The binder covers a stretch of β-strands and bordering loops on a DUF7668 domain-containing protein from an unclassified Pseudoxanthomonas. The strands expose a mix of hydrophobic and charged side chains, and the loops around them include acidic and basic residues.

Target sequence: MTQPDDIVPVQRNEDREQVVPSAWRPTIAAIVAAFRDGDFALERGIADVSLRASIDGAWLSDNVAAYGGTLDTLPPETWWTSVYVWMGEWWEVLVDLFTVEEGRSDLVLFLRVRERASKYEFEVTSLHVP

The binder is a nanobody of 123 residues, numbered sequentially along the chain.

Starting sequence: QVQLQESGGGLVQAGSSLRLACAATGSVSNINQVGWYRQAPGKQRGMVAIIESDGKVDYADSVKGRFTISRDNAKNTVYLQMNSLKPEDTATYYCHALGIRSIDGILRILLYWGQGTQVTVSS

Computed backbone of the complex, before any changes:
Amino acid sequence: MTQPDDIVPVQRNEDREQVVPSAWRPTIAAIVAAFRDGDFALERGIADVSLRASIDGAWLSDNVAAYGGTLDTLPPETWWTSVYVWMGEWWEVLVDLFTVEEGRSDLVLFLRVRERASKYEFEVTSLHVP
Amino acid sequence: QVQLQESGGGLVQAGSSLRLACAATGSVSNINQVGWYRQAPGKQRGMVAIIESDGKVDYADSVKGRFTISRDNAKNTVYLQMNSLKPEDTATYYCHALGIRSIDGILRILLYWGQGTQVTVSS
């Protein structure tokens, strides 16, 4: 198991899932913090993050409400179980979410990450129980 | 265990149409997306089209407007309708599925590939 301070590199492995790269973790944590604060539309903005065009903040908020919990900030433990995989033109990223009531929840944040001009762009695609 | 079985490949002339099918059997309830990838000799395997469990679709720019991905949930089958075929569409086409499950509280991505079906478009 990789410890929280270890550097986990970005890799393009289409054959198996891997632990989420260290470089992406601050941005993902910021997304979840925004959602915890009620900003599911990401209106306050996070650099290089957007919602998928076919979804909106109300839909994401409704998914959390239907689950029946209160989102918490991401603890370091999420990185032990969250995964990503190379899909040929983007990475699919699955992040285990936590609620205040449960700790580890069944909710998963779904992201697509793309590399553009030496930067990573993050697209929120869903938040639901897979 | 999921098995993907492709059909519908062949040799056709430019401008023709083909329809590929990918039938999934086995533990199909965990599948979150199914798609088509293609690989021509000397090139990287690339995404062609993907359909997600909620019906959202994505296409490679090179096939937009010509190819359509669709799904028949009753048959657990995903189709790729390929119209206005060009010689540059010549490739082996692979069905791919991404599944997700939690095993002992740990997320697992399950990746499945078909054996591939050859599409050859002559000029």

All structures and binding effects here come from computation rather than measurement. Each candidate is built on the best design so far, called the reference, and compared with it.

In the starting design, the binder's CDR3 reaches over the target's V83, V85, L94, V108 and F110. CDR2 faces the target's R52, W90 and R112, while framework residues meet its E14, M87 and W90.

## Candidate 1: I109L

The I109L variant shows essentially unchanged predicted binding. The binder's I109, in CDR3, rests against the target's E17, V83, V85 and L94, and leucine keeps those partners. The binder's L111 also picks up the target's V85. Leucine and isoleucine are equal in size and differ in branching, which this mostly hydrophobic site appears to tolerate. The starting design remains the reference.

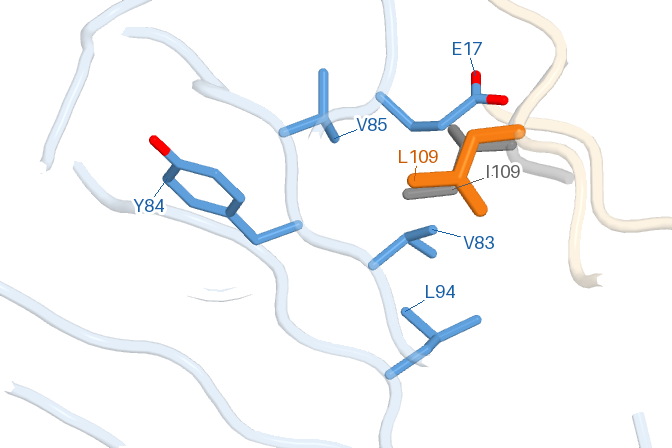
I109L beside the target's E17, V83, V85 and L94, with the old side chain in gray, the new one in orange and target residues in blue. In every panel, a dashed line is a polar contact in that particular model; the text follows the consensus of the predictions, so the two can differ.

## Candidate 2: L107Y and L111D

With L107Y and L111D, the predicted outcome is a binder far looser than the reference. In CDR3, L107 originally touches the target's L94, D96 and V108, and L111 touches its D15. The candidate cannot be placed reliably on the target, so there are no new contacts to read. Tyrosine may crowd its site, or aspartate may be repelled by D15, but the effects cannot be separated. Neither replacement is kept.

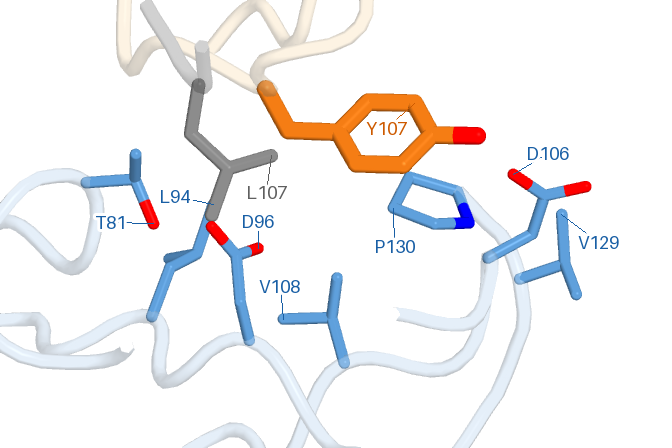
L107Y with the target's L94, D96, V108 and P130.

## Candidate 3: L111Y

Adding L111Y to the binder is expected to make binding much weaker. Where leucine lies against the target's D15, tyrosine touches D15 and R16 and hydrogen bonds to their backbone. The binder's G105 also gains a backbone hydrogen bond to the target's R104. These added contacts do not explain the loss, although the ring may be hard to accommodate beside this loop. L111 stays.

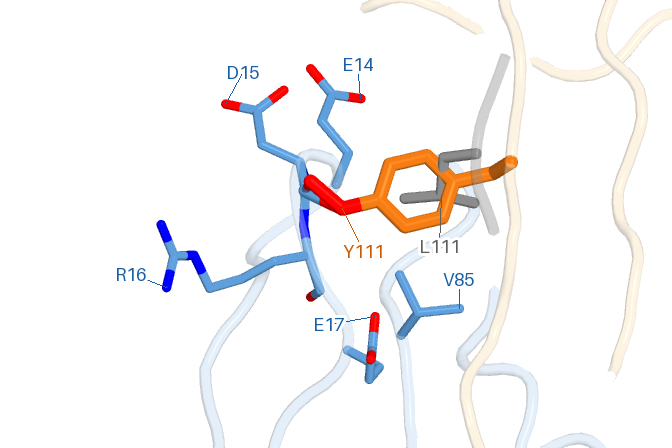
L111Y next to the target's E14, D15, R16 and E17.

## Candidate 4: K56I

The K56I variant shows about the same modelled binding as the reference. The binder's K56, in CDR2, lies along the target's R52 and I55, whereas isoleucine reaches only R52. Elsewhere, the binder's Q33 hydrogen bonds to the target's E92, and its D58 gains contact with W90 and a salt bridge to R114. Removing a positive charge beside an arginine seems insufficient on its own, and the replacement is dropped.

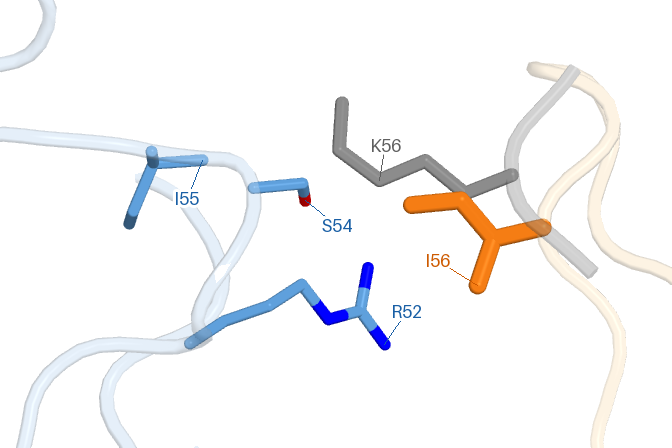
K56I near the target's R52, S54 and I55.

## Candidate 5: D58A and G105L

For D58A with G105L, the prediction is a binder on par with the reference. In CDR2, alanine gives up the salt bridges from D58 to the target's R52 and R112 and touches W90 instead. In CDR3, G105 only grazes the target's T81, D96 and R104, while leucine settles against R104 and D106. The binder's Q33 gains hydrogen bonds to the target's E92 and R112, but its K56 comes close to the like-charged R52.

Both replacements may be harmless, or their effects may cancel. Neither is carried forward.

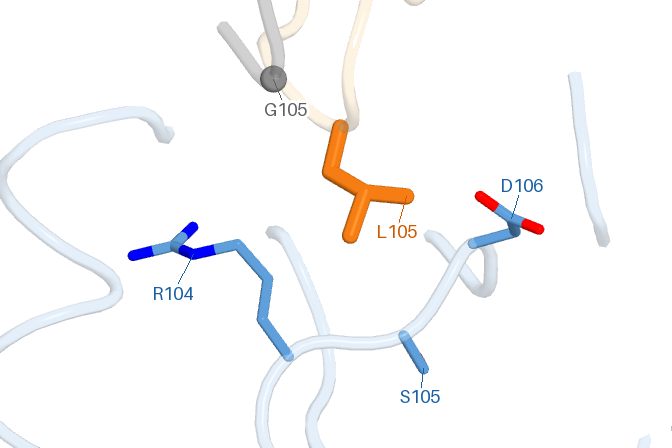
G105L beside the target's R104, S105 and D106.

## Candidate 6: I100S

Introducing I100S should, by prediction, make binding weaker. The binder's I100, in CDR3, covers a hydrophobic patch formed by the target's L94, F110 and P130. Serine is short and polar and hardly reaches these residues. The likely cost is the loss of buried nonpolar surface, which a new contact between the binder's L111 and the target's V85 does not repay. I100 stays.

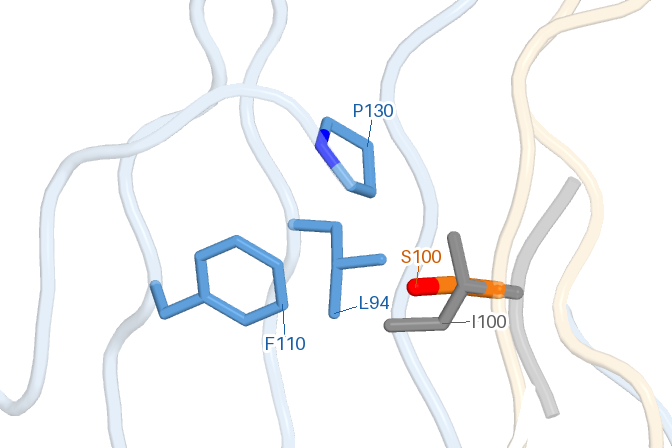
I100S facing the target's L94, F110 and P130.

## Candidate 7: K56Y

The K56Y variant shows improved predicted binding. Tyrosine keeps lysine's contact with the target's R52 and loses the one with I55. Farther away, the backbones of the binder's G105 and I109 gain hydrogen bonds to the target's R104 and E17, respectively, while the binder's E52 approaches the like-charged E92 of the target.

An aromatic ring can interact favorably with arginine's flat, positive end. Since isoleucine also removes the lysine charge and brings no gain, the ring is a plausible cause. This design becomes the reference.

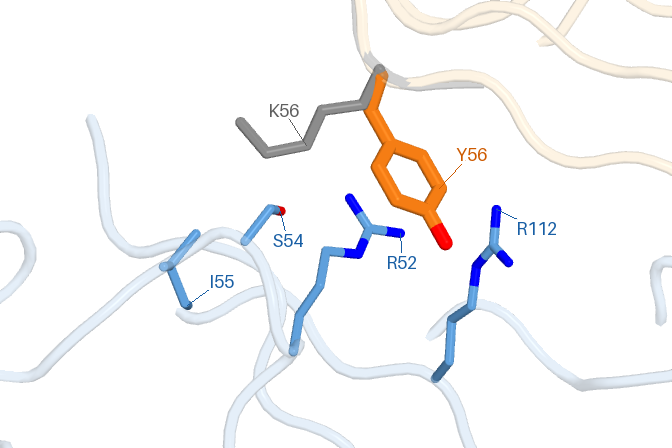
K56Y with the target's R52, S54, I55 and R112.

## Candidate 8: I109P

For I109P, the computed outcome is a binder far looser than the reference. The binder's I109 now touches the target's E17, V83, Y84, V85 and L94, with a backbone hydrogen bond to E17. Proline loses that bond along with Y84 and L94, and the binder's L107 leaves the target's D96. New contacts from the binder's M47 and L111 do not compensate. Proline has no backbone NH to donate and restricts the loop's shape, either of which could explain the loss. It is discarded.

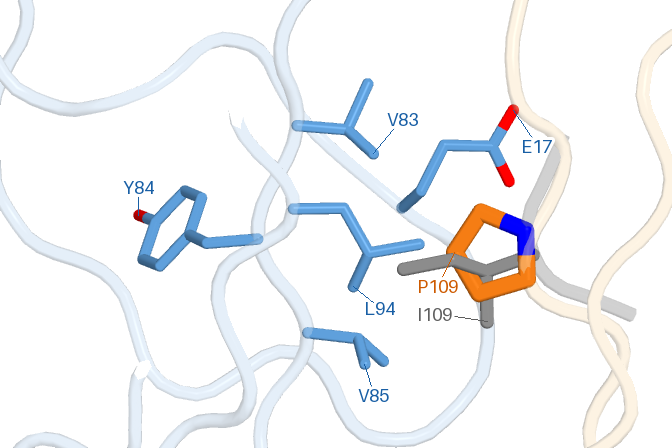
I109P among the target's E17, V83, Y84, V85 and L94.

## Candidate 9: Y56F

Making the Y56F replacement is expected to leave binding about the same. Phenylalanine lies against the target's R52 just as tyrosine does. Because the two differ only by a hydroxyl, the comparison suggests that the ring supplies the benefit at this position. The reference keeps Y56.

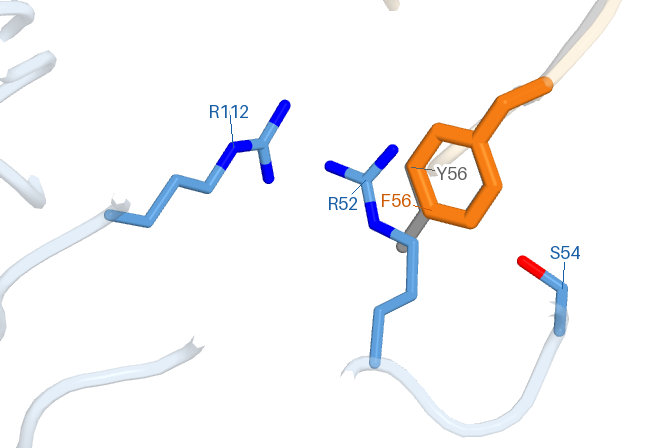
Y56F beside the target's R52, S54 and R112.

## Candidate 10: I109Y

The I109Y variant shows sharply reduced predicted binding. Tyrosine retains the contacts of isoleucine, extends to the target's E92 and V93, and hydrogen bonds to the V93 backbone. Its neighbors shift, however. The binder's I100 loses the target's P130, and its L107 trades L94 and D96 for P130, while its I106 meets the target's T81.

The larger side chain probably makes room by displacing other parts of CDR3, so a residue can gain contacts while the interface as a whole suffers. The replacement is dropped.

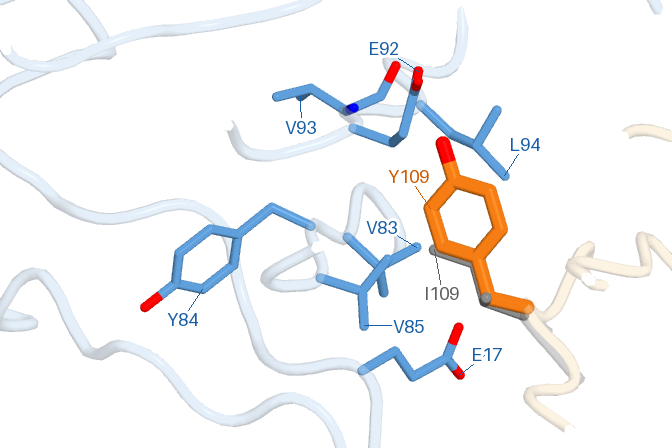
I109Y with the target's V83, V85, E92, V93 and L94.

## Candidate 11: E52R

With E52R, the binder is predicted to be far looser than the reference. The binder's E52, in CDR2, forms salt bridges with the target's R52 and R112, though it also sits near the target's E92. Arginine instead pairs with E92 and hydrogen bonds to the side chain and backbone of the target's T125. Despite these new partners, it brings a long, positive side chain into an arginine-rich area, where repulsion or crowding is the likely penalty. E52 stays.

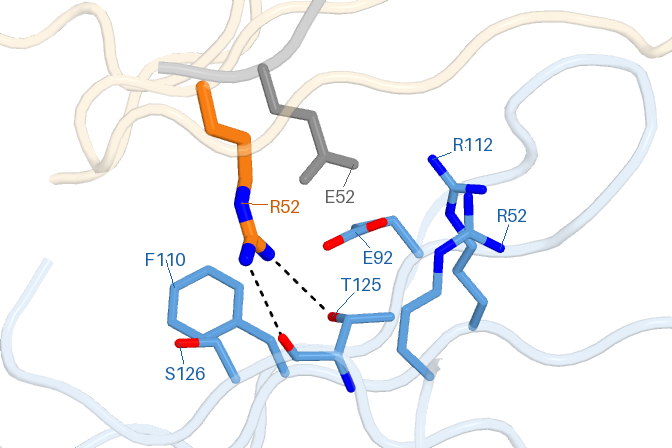
The binder's E52R near the target's R52, E92, R112 and T125.

## Candidate 12: S102R and I109L

Adding S102R and I109L is expected to make binding tighter. The binder's S102, in CDR3, has no lasting contact with the target, whereas arginine reaches the target's D96 and forms a salt bridge, despite the target's R104 nearby. L109 preserves the contacts of isoleucine, including the backbone hydrogen bond to the target's E17.

I109L alone is neutral in the starting design, which points to the new salt bridge as the source of the gain, although S102R is not tested alone. Both replacements enter the reference.

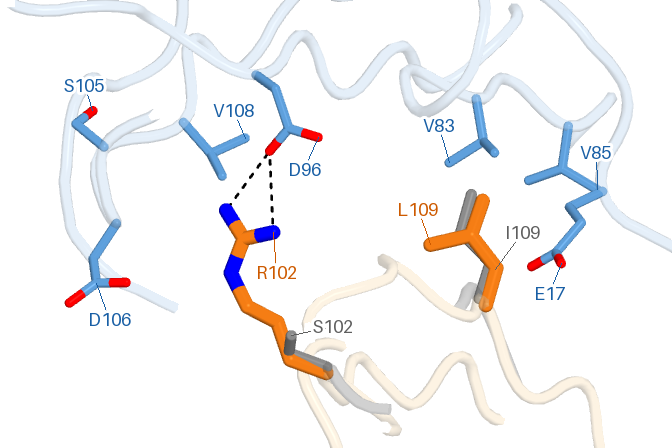
I109L and S102R with the target's E17, V83, V85, D96 and D106.

## Candidate 13: Y56K

The Y56K variant shows reduced modelled binding. The restored lysine still touches the target's R52. The binder's L109 loses the target's Y84, and its E52 is no longer close to the target's E92. This reversal supports the earlier inference that an aromatic ring suits the target's arginine better than a positive chain does, even with CDR3 altered. Y56 is retained.

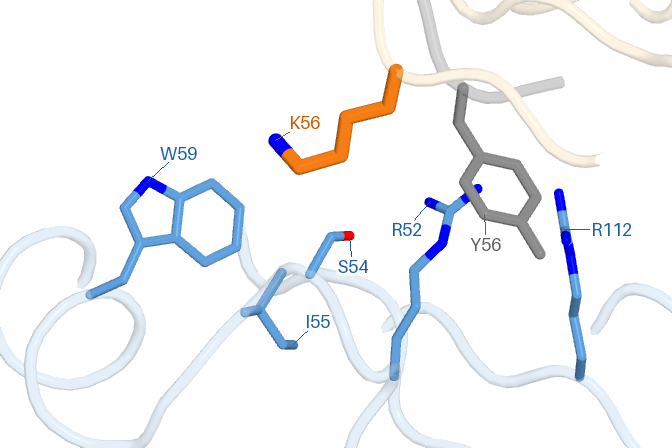
Y56K near the target's R52, S54, I55 and R112.

## Candidate 14: L98F and G105D

For L98F with G105D, the prediction is a binder looser than the reference. Phenylalanine at CDR3 position 98 meets the target's M87 and E92, as leucine does. Aspartate at 105 replaces glycine's backbone hydrogen bond to the target's R104 with side-chain contact and a salt bridge. The binder's L109 loses the target's Y84. Extra bulk at 98 or lost flexibility at 105 could be responsible, but neither is isolated, and neither replacement is kept.

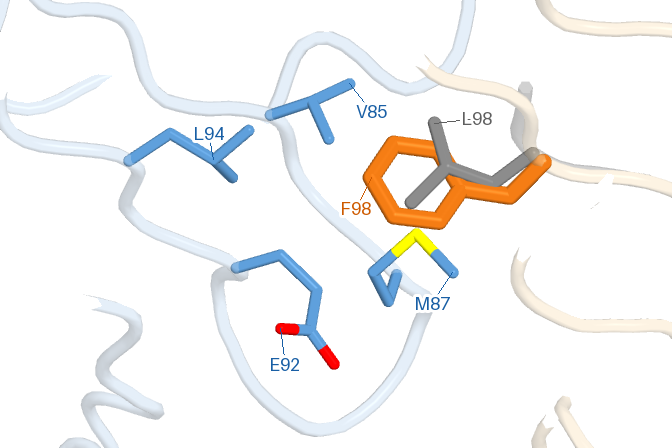
L98F beside the target's V85, M87, E92 and L94.

## Candidate 15: D58T

Introducing D58T is predicted to make binding tighter. In the reference, the binder's D58 forms salt bridges with the target's R112 and R114. Threonine gives these up, but hydrogen bonds to R112 and rests against W90. In the framework, the binder's R45 gains a salt bridge to the target's D15, and its W113 touches E14 and hydrogen bonds to D15. The binder's E52 also loses its close approach to the target's E92.

With a hydroxyl and a methyl group, threonine plausibly suits a site between an arginine and a tryptophan, though the distant changes may contribute. This design becomes the reference.

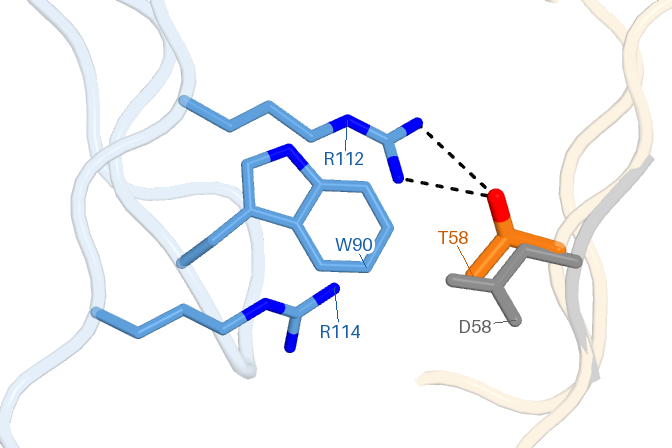
D58T with the target's W90, R112 and R114.

## Candidate 16: E52G

The E52G variant shows essentially unchanged predicted binding. Glycine abandons the salt bridges to the target's R52 and R112 and makes no persistent contact. The binder's Q33 gains a hydrogen bond to R112, and its L98 gains contact with the target's E92, perhaps in compensation. The glutamate thus appears dispensable here, suggesting that E52R suffers mainly from what arginine introduces. The reference keeps E52.

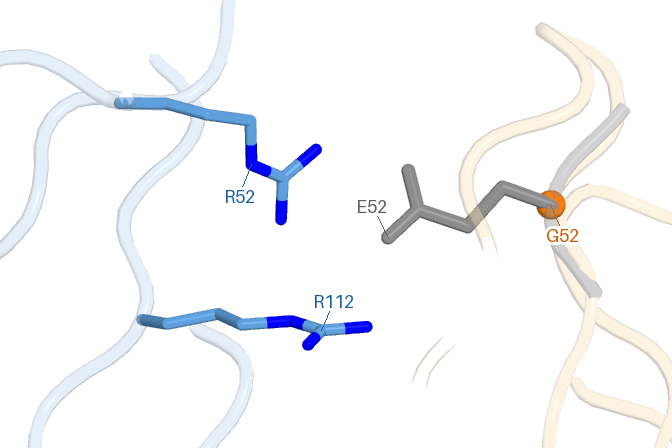
The binder's E52G facing the target's R52 and R112.

## The resulting design

The best design overall is candidate 15, carrying K56Y, D58T, S102R and I109L. Its predicted binding is far better than that of the starting design, and its interface is modelled with confidence.

Final sequence: QVQLQESGGGLVQAGSSLRLACAATGSVSNINQVGWYRQAPGKQRGMVAIIESDGYVTYADSVKGRFTISRDNAKNTVYLQMNSLKPEDTATYYCHALGIRRIDGILRLLLYWGQGTQVTVSS

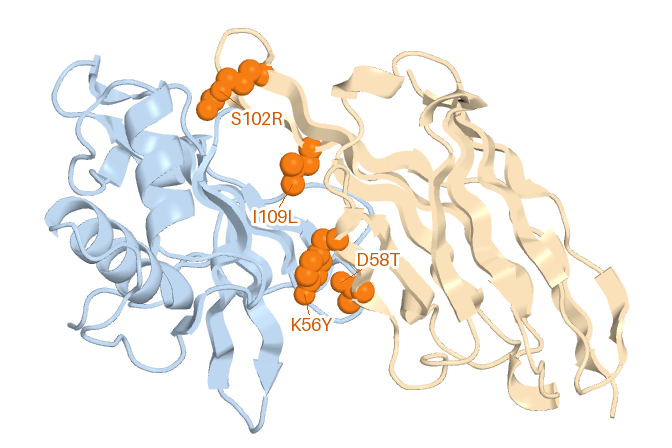
The whole final complex, with the target in pale blue, the binder in pale orange and side chains that differ from the start as orange spheres.

The predictions favor a CDR3 that covers the target's hydrophobic strands with aliphatic side chains. Binder position 100 suits isoleucine over the target's L94, F110 and P130. Position 109 accepts leucine or isoleucine against the target's V83, V85 and L94, with its backbone free to bond to E17. Leucine remains the supported choice at 98, 107 and 111, although only 111 is varied alone. Arginine at 102 appears to add a useful salt bridge to the target's D96.

In CDR2, the predictions favor an aromatic ring at 56 beside the target's R52, and threonine at 58 between the target's W90 and R112. Position 52 tolerates glutamate or glycine. They argue against arginine at 52, a return to lysine at 56, serine at 100, proline or tyrosine at 109, and tyrosine at 111, as well as the pairs L107Y with L111D and L98F with G105D. On this surface, predicted binding seems to depend more on how well a side chain fits its surroundings than on how many contacts it makes.